The target was a DUF4362 domain-containing protein from Brevibacillus.

Target sequence: MSTYTTTHLGLHTWAGTDQVSRLEFNENFAAIDAALGNYRRQIDVTSKDAKGIYTVVNYKRGDGTLYMKSTLSGGTSPNYTTDTWRFYDASGATVIKTITWTLTYDTDGNVIDAVPAVS

Starting minibinder sequence: SEIEAVKEYIKALKKYAKRAKKLIEKNKKKEGKPPENFEYNHYKLVYEDLLEEIEGSEKFLKSLQ

All structures and binding effects described here were computed, and experiments would be needed to confirm them.

## Round 1: Y43F, E52F

Y43F and E52F changed the binder's second helix. Tyr43 had touched target Leu36 and hydrogen-bonded to the Gly37 backbone, while Glu52 had touched target Thr6 and hydrogen-bonded to Thr7. The pair ranked higher than the starting design and was carried forward.

The phenylalanines kept the contacts with Leu36 and Thr6 without the hydrogen bonds, and binder His42 gained a bond to target His8. The lost bonds appeared dispensable, though neither mutation could be credited alone.

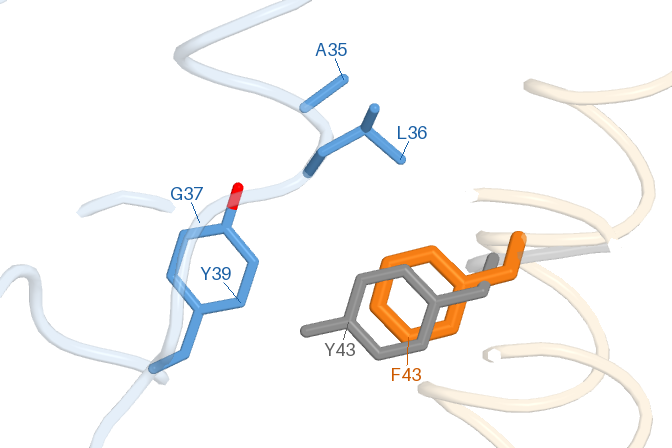
Y43F, with the old side chain in gray, the new one in orange, and target Ala35, Leu36, Gly37 and Tyr39 in blue. In every panel, a dashed line is a polar contact in that particular model; the description keeps to bonds found in a majority of the models.

## Round 2: F52Y

F52Y added a hydroxyl to the binder ring that lay against target Thr6. The predicted effect was about neutral, so Phe52 stayed. Tyrosine made the same contact, and its hydroxyl apparently found nothing useful to do.

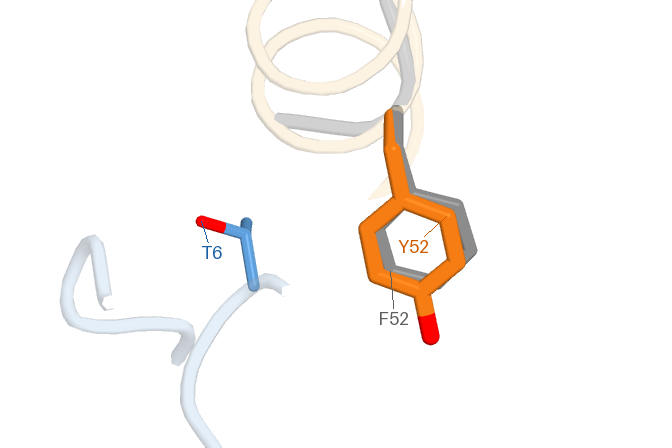
F52Y beside target Thr6.

## Round 3: L13A, K33E, L45I, F60I

This round combined L13A, K33E, L45I and F60I. Leu13 in the binder's first helix had only grazed target Ile32, and Lys33 in its loop had reached target Asn79, Tyr105, Gly109 and Val111. In the second helix, Leu45 had touched target His8 and Trp101, and Phe60 had covered the target loop from Trp14 to Val20. The variant scored below the best design so far.

Ala13 remained peripheral and Ile45 kept the same partners, but Glu33 nearly lost contact and Ile60 reached only target Trp14 and Val20. Either loss could have contributed.

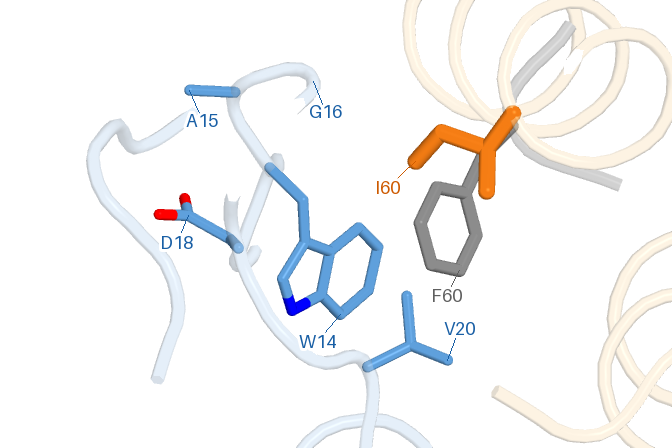
F60I against target Trp14, Ala15, Gly16, Asp18 and Val20.

## Round 4: L45K, E53A

L45K replaced the leucine beside target His8 and Trp101, and E53A removed a second-helix glutamate that touched target Leu11 and hydrogen-bonded to Thr13 and Asn28. Together they underperformed in silico.

Lys45 kept the leucine's partners and added target Ile99, while Ala53 made no hydrogen bonds. The cost may have come from those missing bonds or from putting a charge in a largely nonpolar patch.

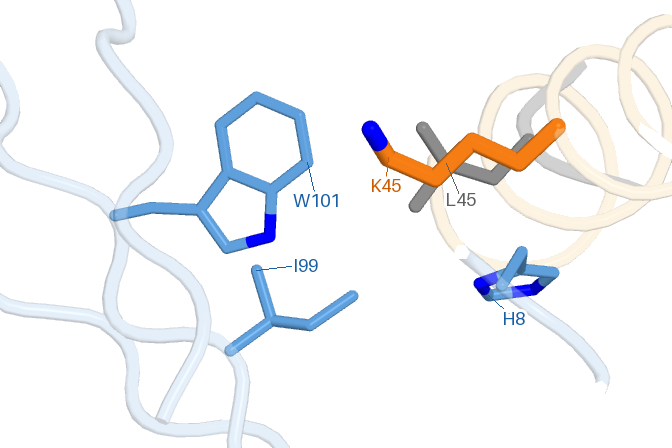
L45K among target His8, Ile99 and Trp101.

## Round 5: F38W

F38W enlarged a ring early in the second helix that had nestled against target Tyr59, Met68 and Trp85. It ranked lower than the best design so far.

Tryptophan kept these neighbours and added a hydrogen bond to Tyr59, so the contacts did not explain the result. The larger ring may have fitted less comfortably.

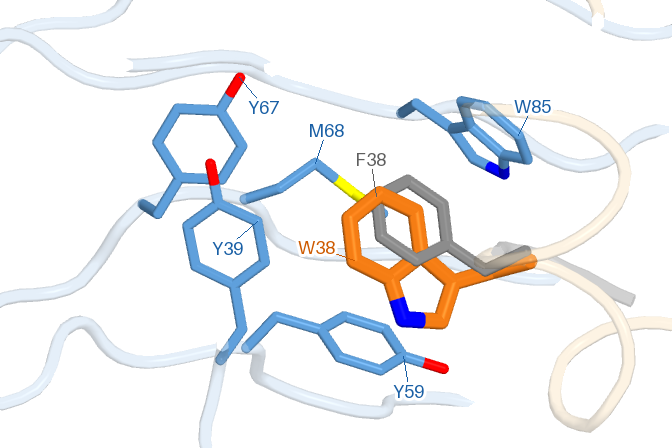
F38W near target Tyr59, Met68 and Trp85.

## Round 6: F38Y, V46S

F38Y altered the same ring, and V46S replaced a second-helix valine resting on target Leu9 and Leu36. The predicted effect was negative.

Tyr38 retained the ring's contacts, but Ser46 no longer reached target Leu36, and the backbone of binder Pro35 lost a hydrogen bond to target Tyr59. A less hydrophobic position 46 or a poorly accommodated hydroxyl at 38 could have been responsible.

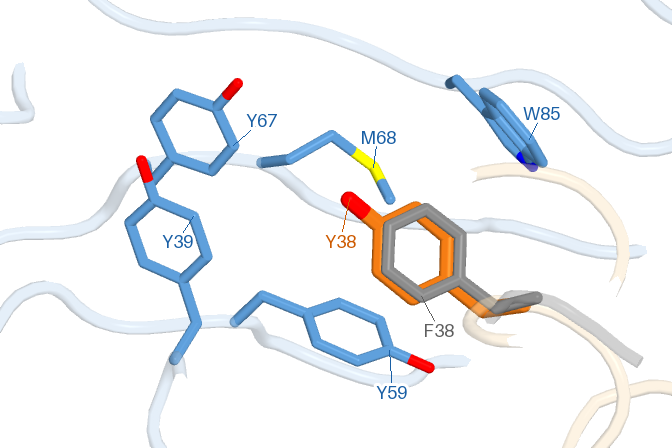
F38Y with target Tyr39, Tyr59, Tyr67, Met68 and Trp85.

## Round 7: L50N, E53K

L50N changed a second-helix leucine touching target Ile32, and E53K reversed the charge of the glutamate bonded to target Thr13 and Asn28. The pair scored far below the best design so far.

The binder could not be placed reliably, leaving its new contacts unknown. Plausibly, asparagine suited the hydrophobic Ile32 poorly, and lysine could not accept hydrogen bonds as glutamate could.

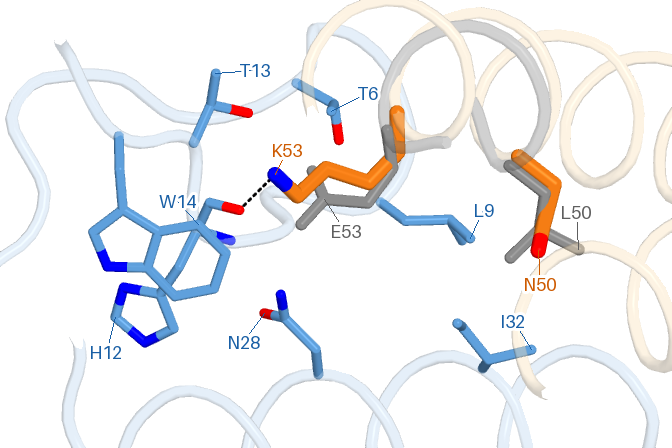
L50N and E53K with target residues including Thr13, Asn28 and Ile32.

## Round 8: P34G

P34G removed a proline in the binder's loop that had leaned on target Leu72 and Leu103. This mutation underperformed in silico.

Glycine only brushed target Val111, and binder Pro35 shifted from target Val57 to Leu72. Proline had probably supplied both nonpolar surface and the stiffness to hold the loop in position.

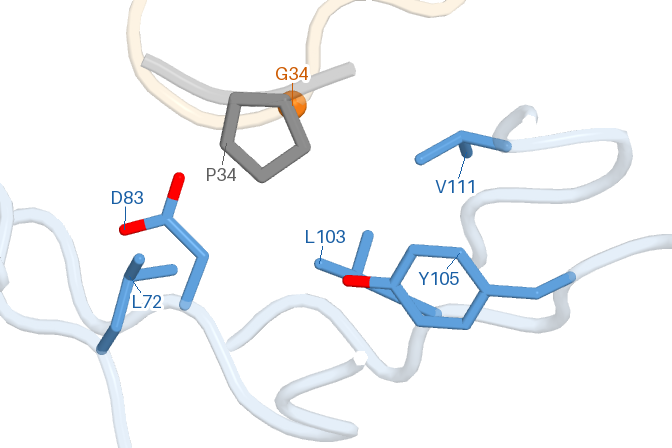
P34G near target Leu72, Leu103 and Val111.

## Round 9: P34Y, D49W

P34Y replaced that proline again, alongside D49W in the second helix. Asp49 had hydrogen-bonded to target Thr6 and the backbone from Thr7 to Leu9. The predicted effect was strongly negative.

Tyr34 touched target Val57 and Leu72 and bonded to Ser70, while Trp49 lay along target Thr7 to Leu9 without hydrogen bonds. A small carboxylate suits a run of backbone amides, so its loss was a likely cause, though losing the proline may have added to it.

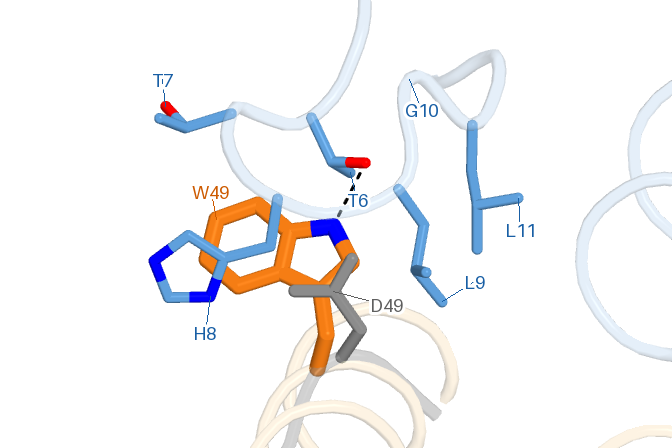
D49W beside the target stretch from Thr6 to Leu11.

## Round 10: N41R

N41R lengthened a second-helix residue that had touched target Trp85 and Trp101. It outperformed the best design so far in silico and was kept.

Arg41 stayed against both tryptophans and formed a salt bridge with target Asp83. Its long stem and charged tip probably suited this aromatic patch with an acid at its edge. Nearby contacts also shifted: binder Leu45 reached target Pro116, and target His8 bonded to binder Asp49 instead of His42.

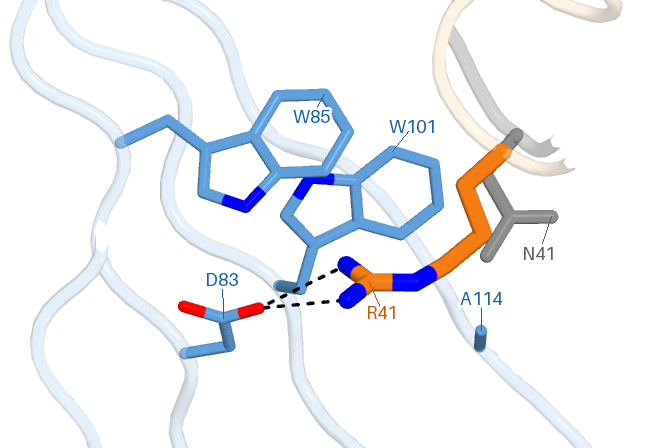
N41R with target Asp83, Trp85, Trp101 and Ala114.

## Round 11: P34E, F60Y

P34E replaced the proline on target Leu72 and Leu103, and F60Y modified the ring covering the target loop from Trp14 to Val20. The variant ranked lower than the best design so far.

Tyr60 kept most of the ring's contacts and bonded to the backbone of target Asp18, but Glu34 found no stable partner and binder Pro35 left target Val57. Given round 8, the missing proline was the likelier cause.

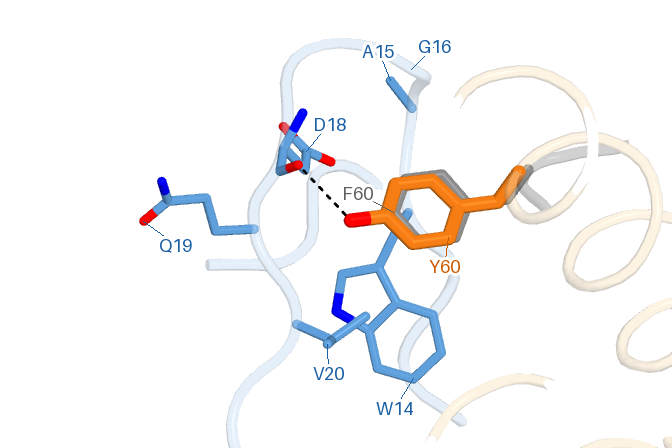
F60Y along target Trp14, Ala15, Gly16, Asp18 and Val20.

## Round 12: A12E, R41L

A12E changed a first-helix alanine touching target Phe29, and R41L replaced the arginine paired with target Asp83. Their predicted effect was negative.

Glu12 still touched Phe29, and Leu41 still met target Trp85 and Trp101, but the salt bridge was gone. This supported a role for the arginine's charge, although an acid beside Phe29 may also have been unfavorable.

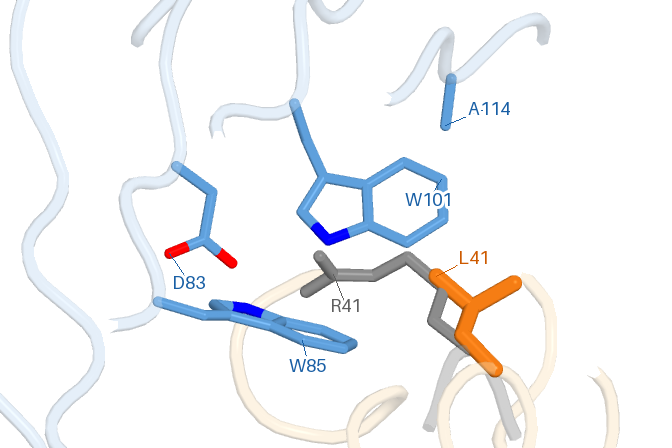
R41L beside target Asp83, Trp85 and Trp101.

## Round 13: E39Y, H42Q, V46T, F52E

E39Y, H42Q, V46T and F52E all fell in the second helix. Glu39 had formed a salt bridge with the target's own Arg41, and His42 had touched target Trp85 and bonded to the Ala35 backbone. Val46 had rested on target Leu9 and Leu36, and Phe52 on target Thr6. The combination scored above the best design so far, and all four were carried forward.

Binder Tyr39 hydrogen-bonded to the backbone of target Tyr39. Gln42 traded the Ala35 bond for one to target Tyr67 and also touched Phe87. Thr46, branched like valine and unlike the earlier serine, kept both target leucines and added Ala35. Glu52, the starting residue, regained its bonds to target Thr7. Better-matched polar contacts probably helped, but no mutation was isolated.

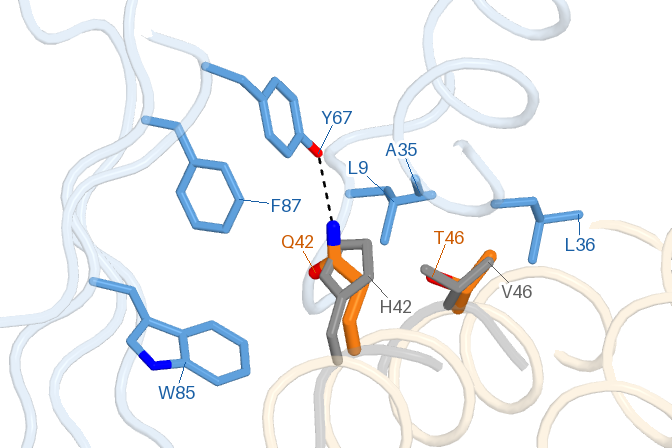
H42Q and V46T among target Leu9, Ala35, Leu36, Tyr67, Trp85 and Phe87.

## Round 14: A12Y, E53Y

A12Y and E53Y put tyrosines in place of the alanine on target Phe29 and the glutamate bonded to target Thr13 and Asn28. The design ranked far lower than the best so far.

Tyr12 stayed on Phe29. Tyr53 spread across more of the target, bonding to its Asn28 and His12 backbone but no longer to Thr13, and binder Glu2 lost hold of target Val20. The added bulk may have displaced the helices despite the wider local contact.

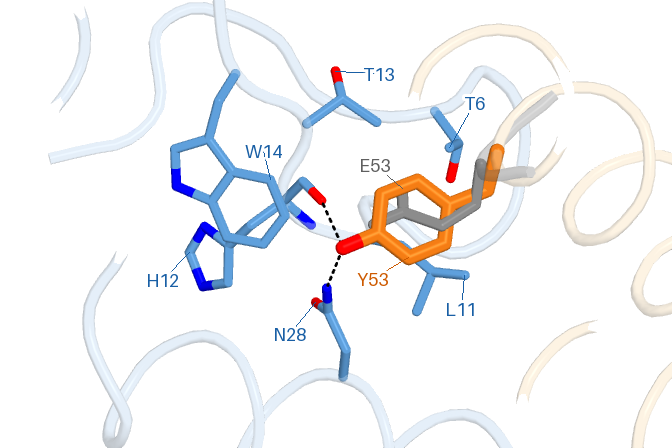
E53Y with target Leu11, His12, Thr13, Trp14 and Asn28.

## Round 15: E2Q, A12F, Y39H, E53V

E2Q, A12F, Y39H and E53V came together. Binder Glu2, in the first helix, and binder Tyr39 had bonded to the target backbone at Val20 and Tyr39, respectively. Ala12 had touched target Phe29, and Glu53 had bonded to target Thr13 and Asn28. The set underperformed in silico.

Phe12 remained on Phe29 and His39 added a bond to target Asn38, but Gln2 and Val53 made contact without hydrogen bonds. Losing Glu53 was again a plausible cause, though not a separable one.

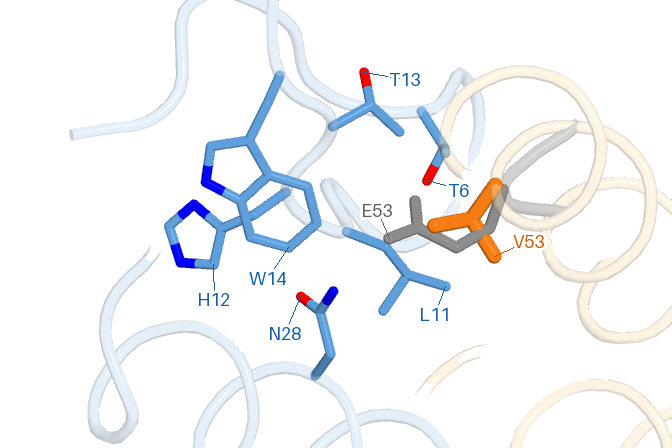
E53V near target Leu11, Thr13 and Asn28.

## Round 16: A20V, D49G, S57E, F60N

A20V and S57E changed helix residues that had only grazed target Leu36 and Trp14, respectively. D49G removed the aspartate bonded to target Thr6, His8 and Leu9, and F60N removed the ring on the target's Trp14 loop. The predicted effect was large and negative.

Val20 now rested on Leu36 and Glu57 bonded to the Trp14 backbone, but Gly49 and Asn60 scarcely reached the target. The peripheral gains apparently could not replace these anchors.

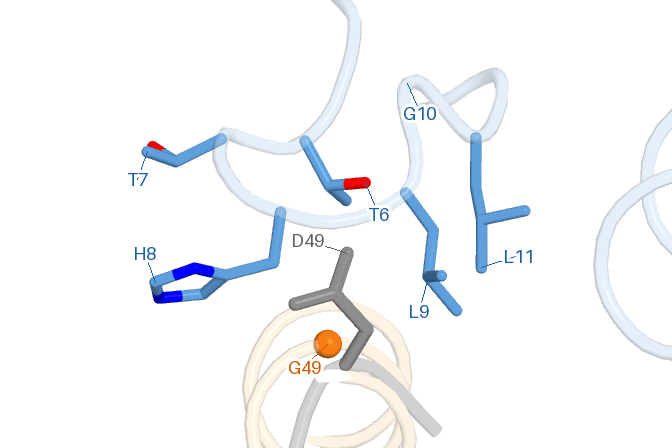
D49G facing target Thr6 through Leu11.

## Round 17: A20K, F38I

A20K replaced the first-helix alanine near target Leu36, and F38I replaced the ring against target Tyr59, Met68 and Trp85. The pair scored far below the best design so far.

Ile38 lost Met68, and while Lys20 reached Leu36, binder Arg19 and Leu23 both left it. Isoleucine may have filled the ring's site poorly, or lysine may have unsettled the first helix.

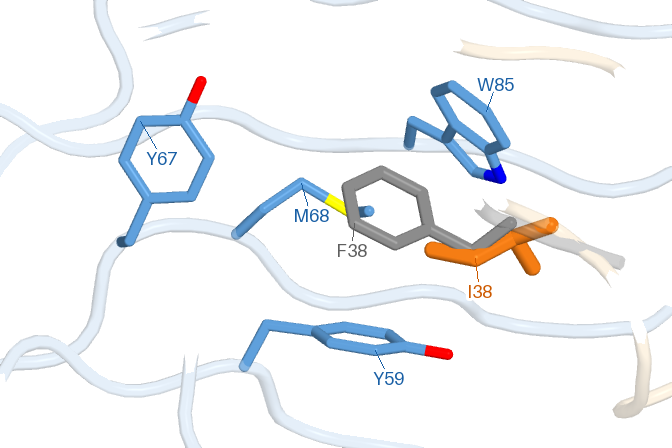
F38I among target Tyr59, Tyr67, Met68 and Trp85.

## Round 18: L45E, F60W

L45E put an acid where leucine had touched target His8, Trp101 and Pro116, and F60W enlarged the ring on the target's Trp14 loop. This variant underperformed in silico by a wide margin.

Trp60 reached target Phe25 and bonded to the Ala15 backbone, while Glu45 lost Pro116. Binder Arg41 lost its salt bridge to target Asp83, and binder Glu53 its bond to target Thr13. Either a partly buried charge or the larger ring could have shifted the second helix.

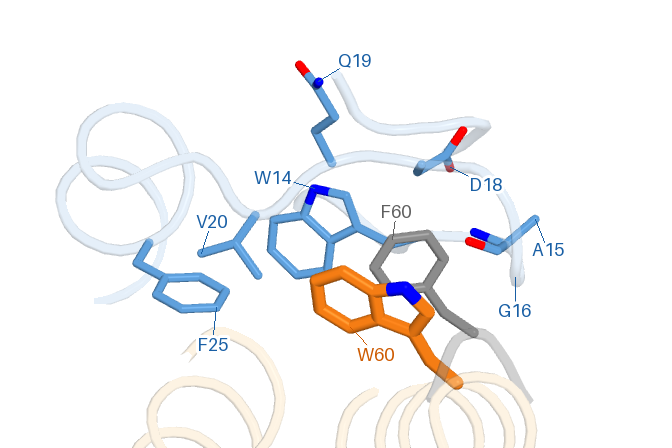
F60W with target Trp14, Ala15, Gly16, Val20 and Phe25.

## The resulting design

The best design overall came from round 13. It carried E39Y, N41R, H42Q, Y43F and V46T, with position 52 back at glutamate. It ranked far higher than the start, and its interface was predicted with confidence.

Final sequence: SEIEAVKEYIKALKKYAKRAKKLIEKNKKKEGKPPENFYYRQFKLTYEDLLEEIEGSEKFLKSLQ

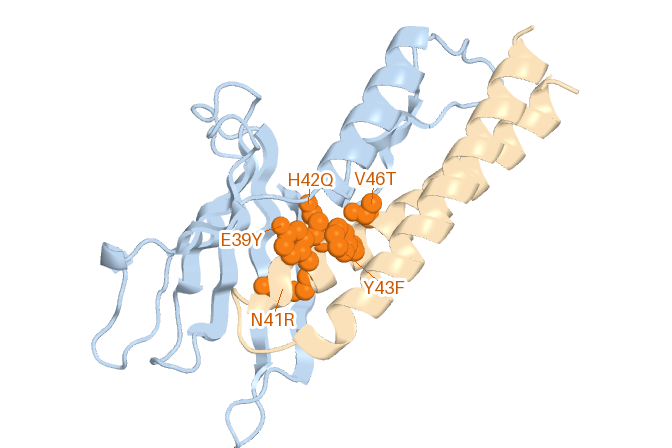
The final complex, with the target in pale blue, the binder in pale orange, and side chains that differ from the start as orange spheres.

## What the target wants from a binder

The predictions favored a second helix with acidic anchors: Asp49 for target Thr6 to Leu9, and Glu53 for target Thr13 and Asn28. They also favored nonpolar side chains of matching size: Phe38 against target Tyr59, Met68 and Trp85, Leu45 by target Trp101, Phe60 on the target's Trp14 loop, and Pro34 in the binder's loop. Of these, only positions 34 and 38 were changed in isolation. In the first helix, Tyr9 and Tyr16 lay along the target helix around Phe29 but were never varied.

The clearest predicted gain was arginine at 41, spanning target Trp85 and Trp101 to reach Asp83. Binder Tyr39, Gln42, Phe43 and Thr46 were favored within combinations, and position 52 appeared to tolerate glutamate or an aromatic ring.

The predictions disfavored designs that replaced Pro34, Asp49 or Glu53, altered the rings at 38 or 60, enlarged Ala12, or put a charge at 45, even when those designs made new contacts.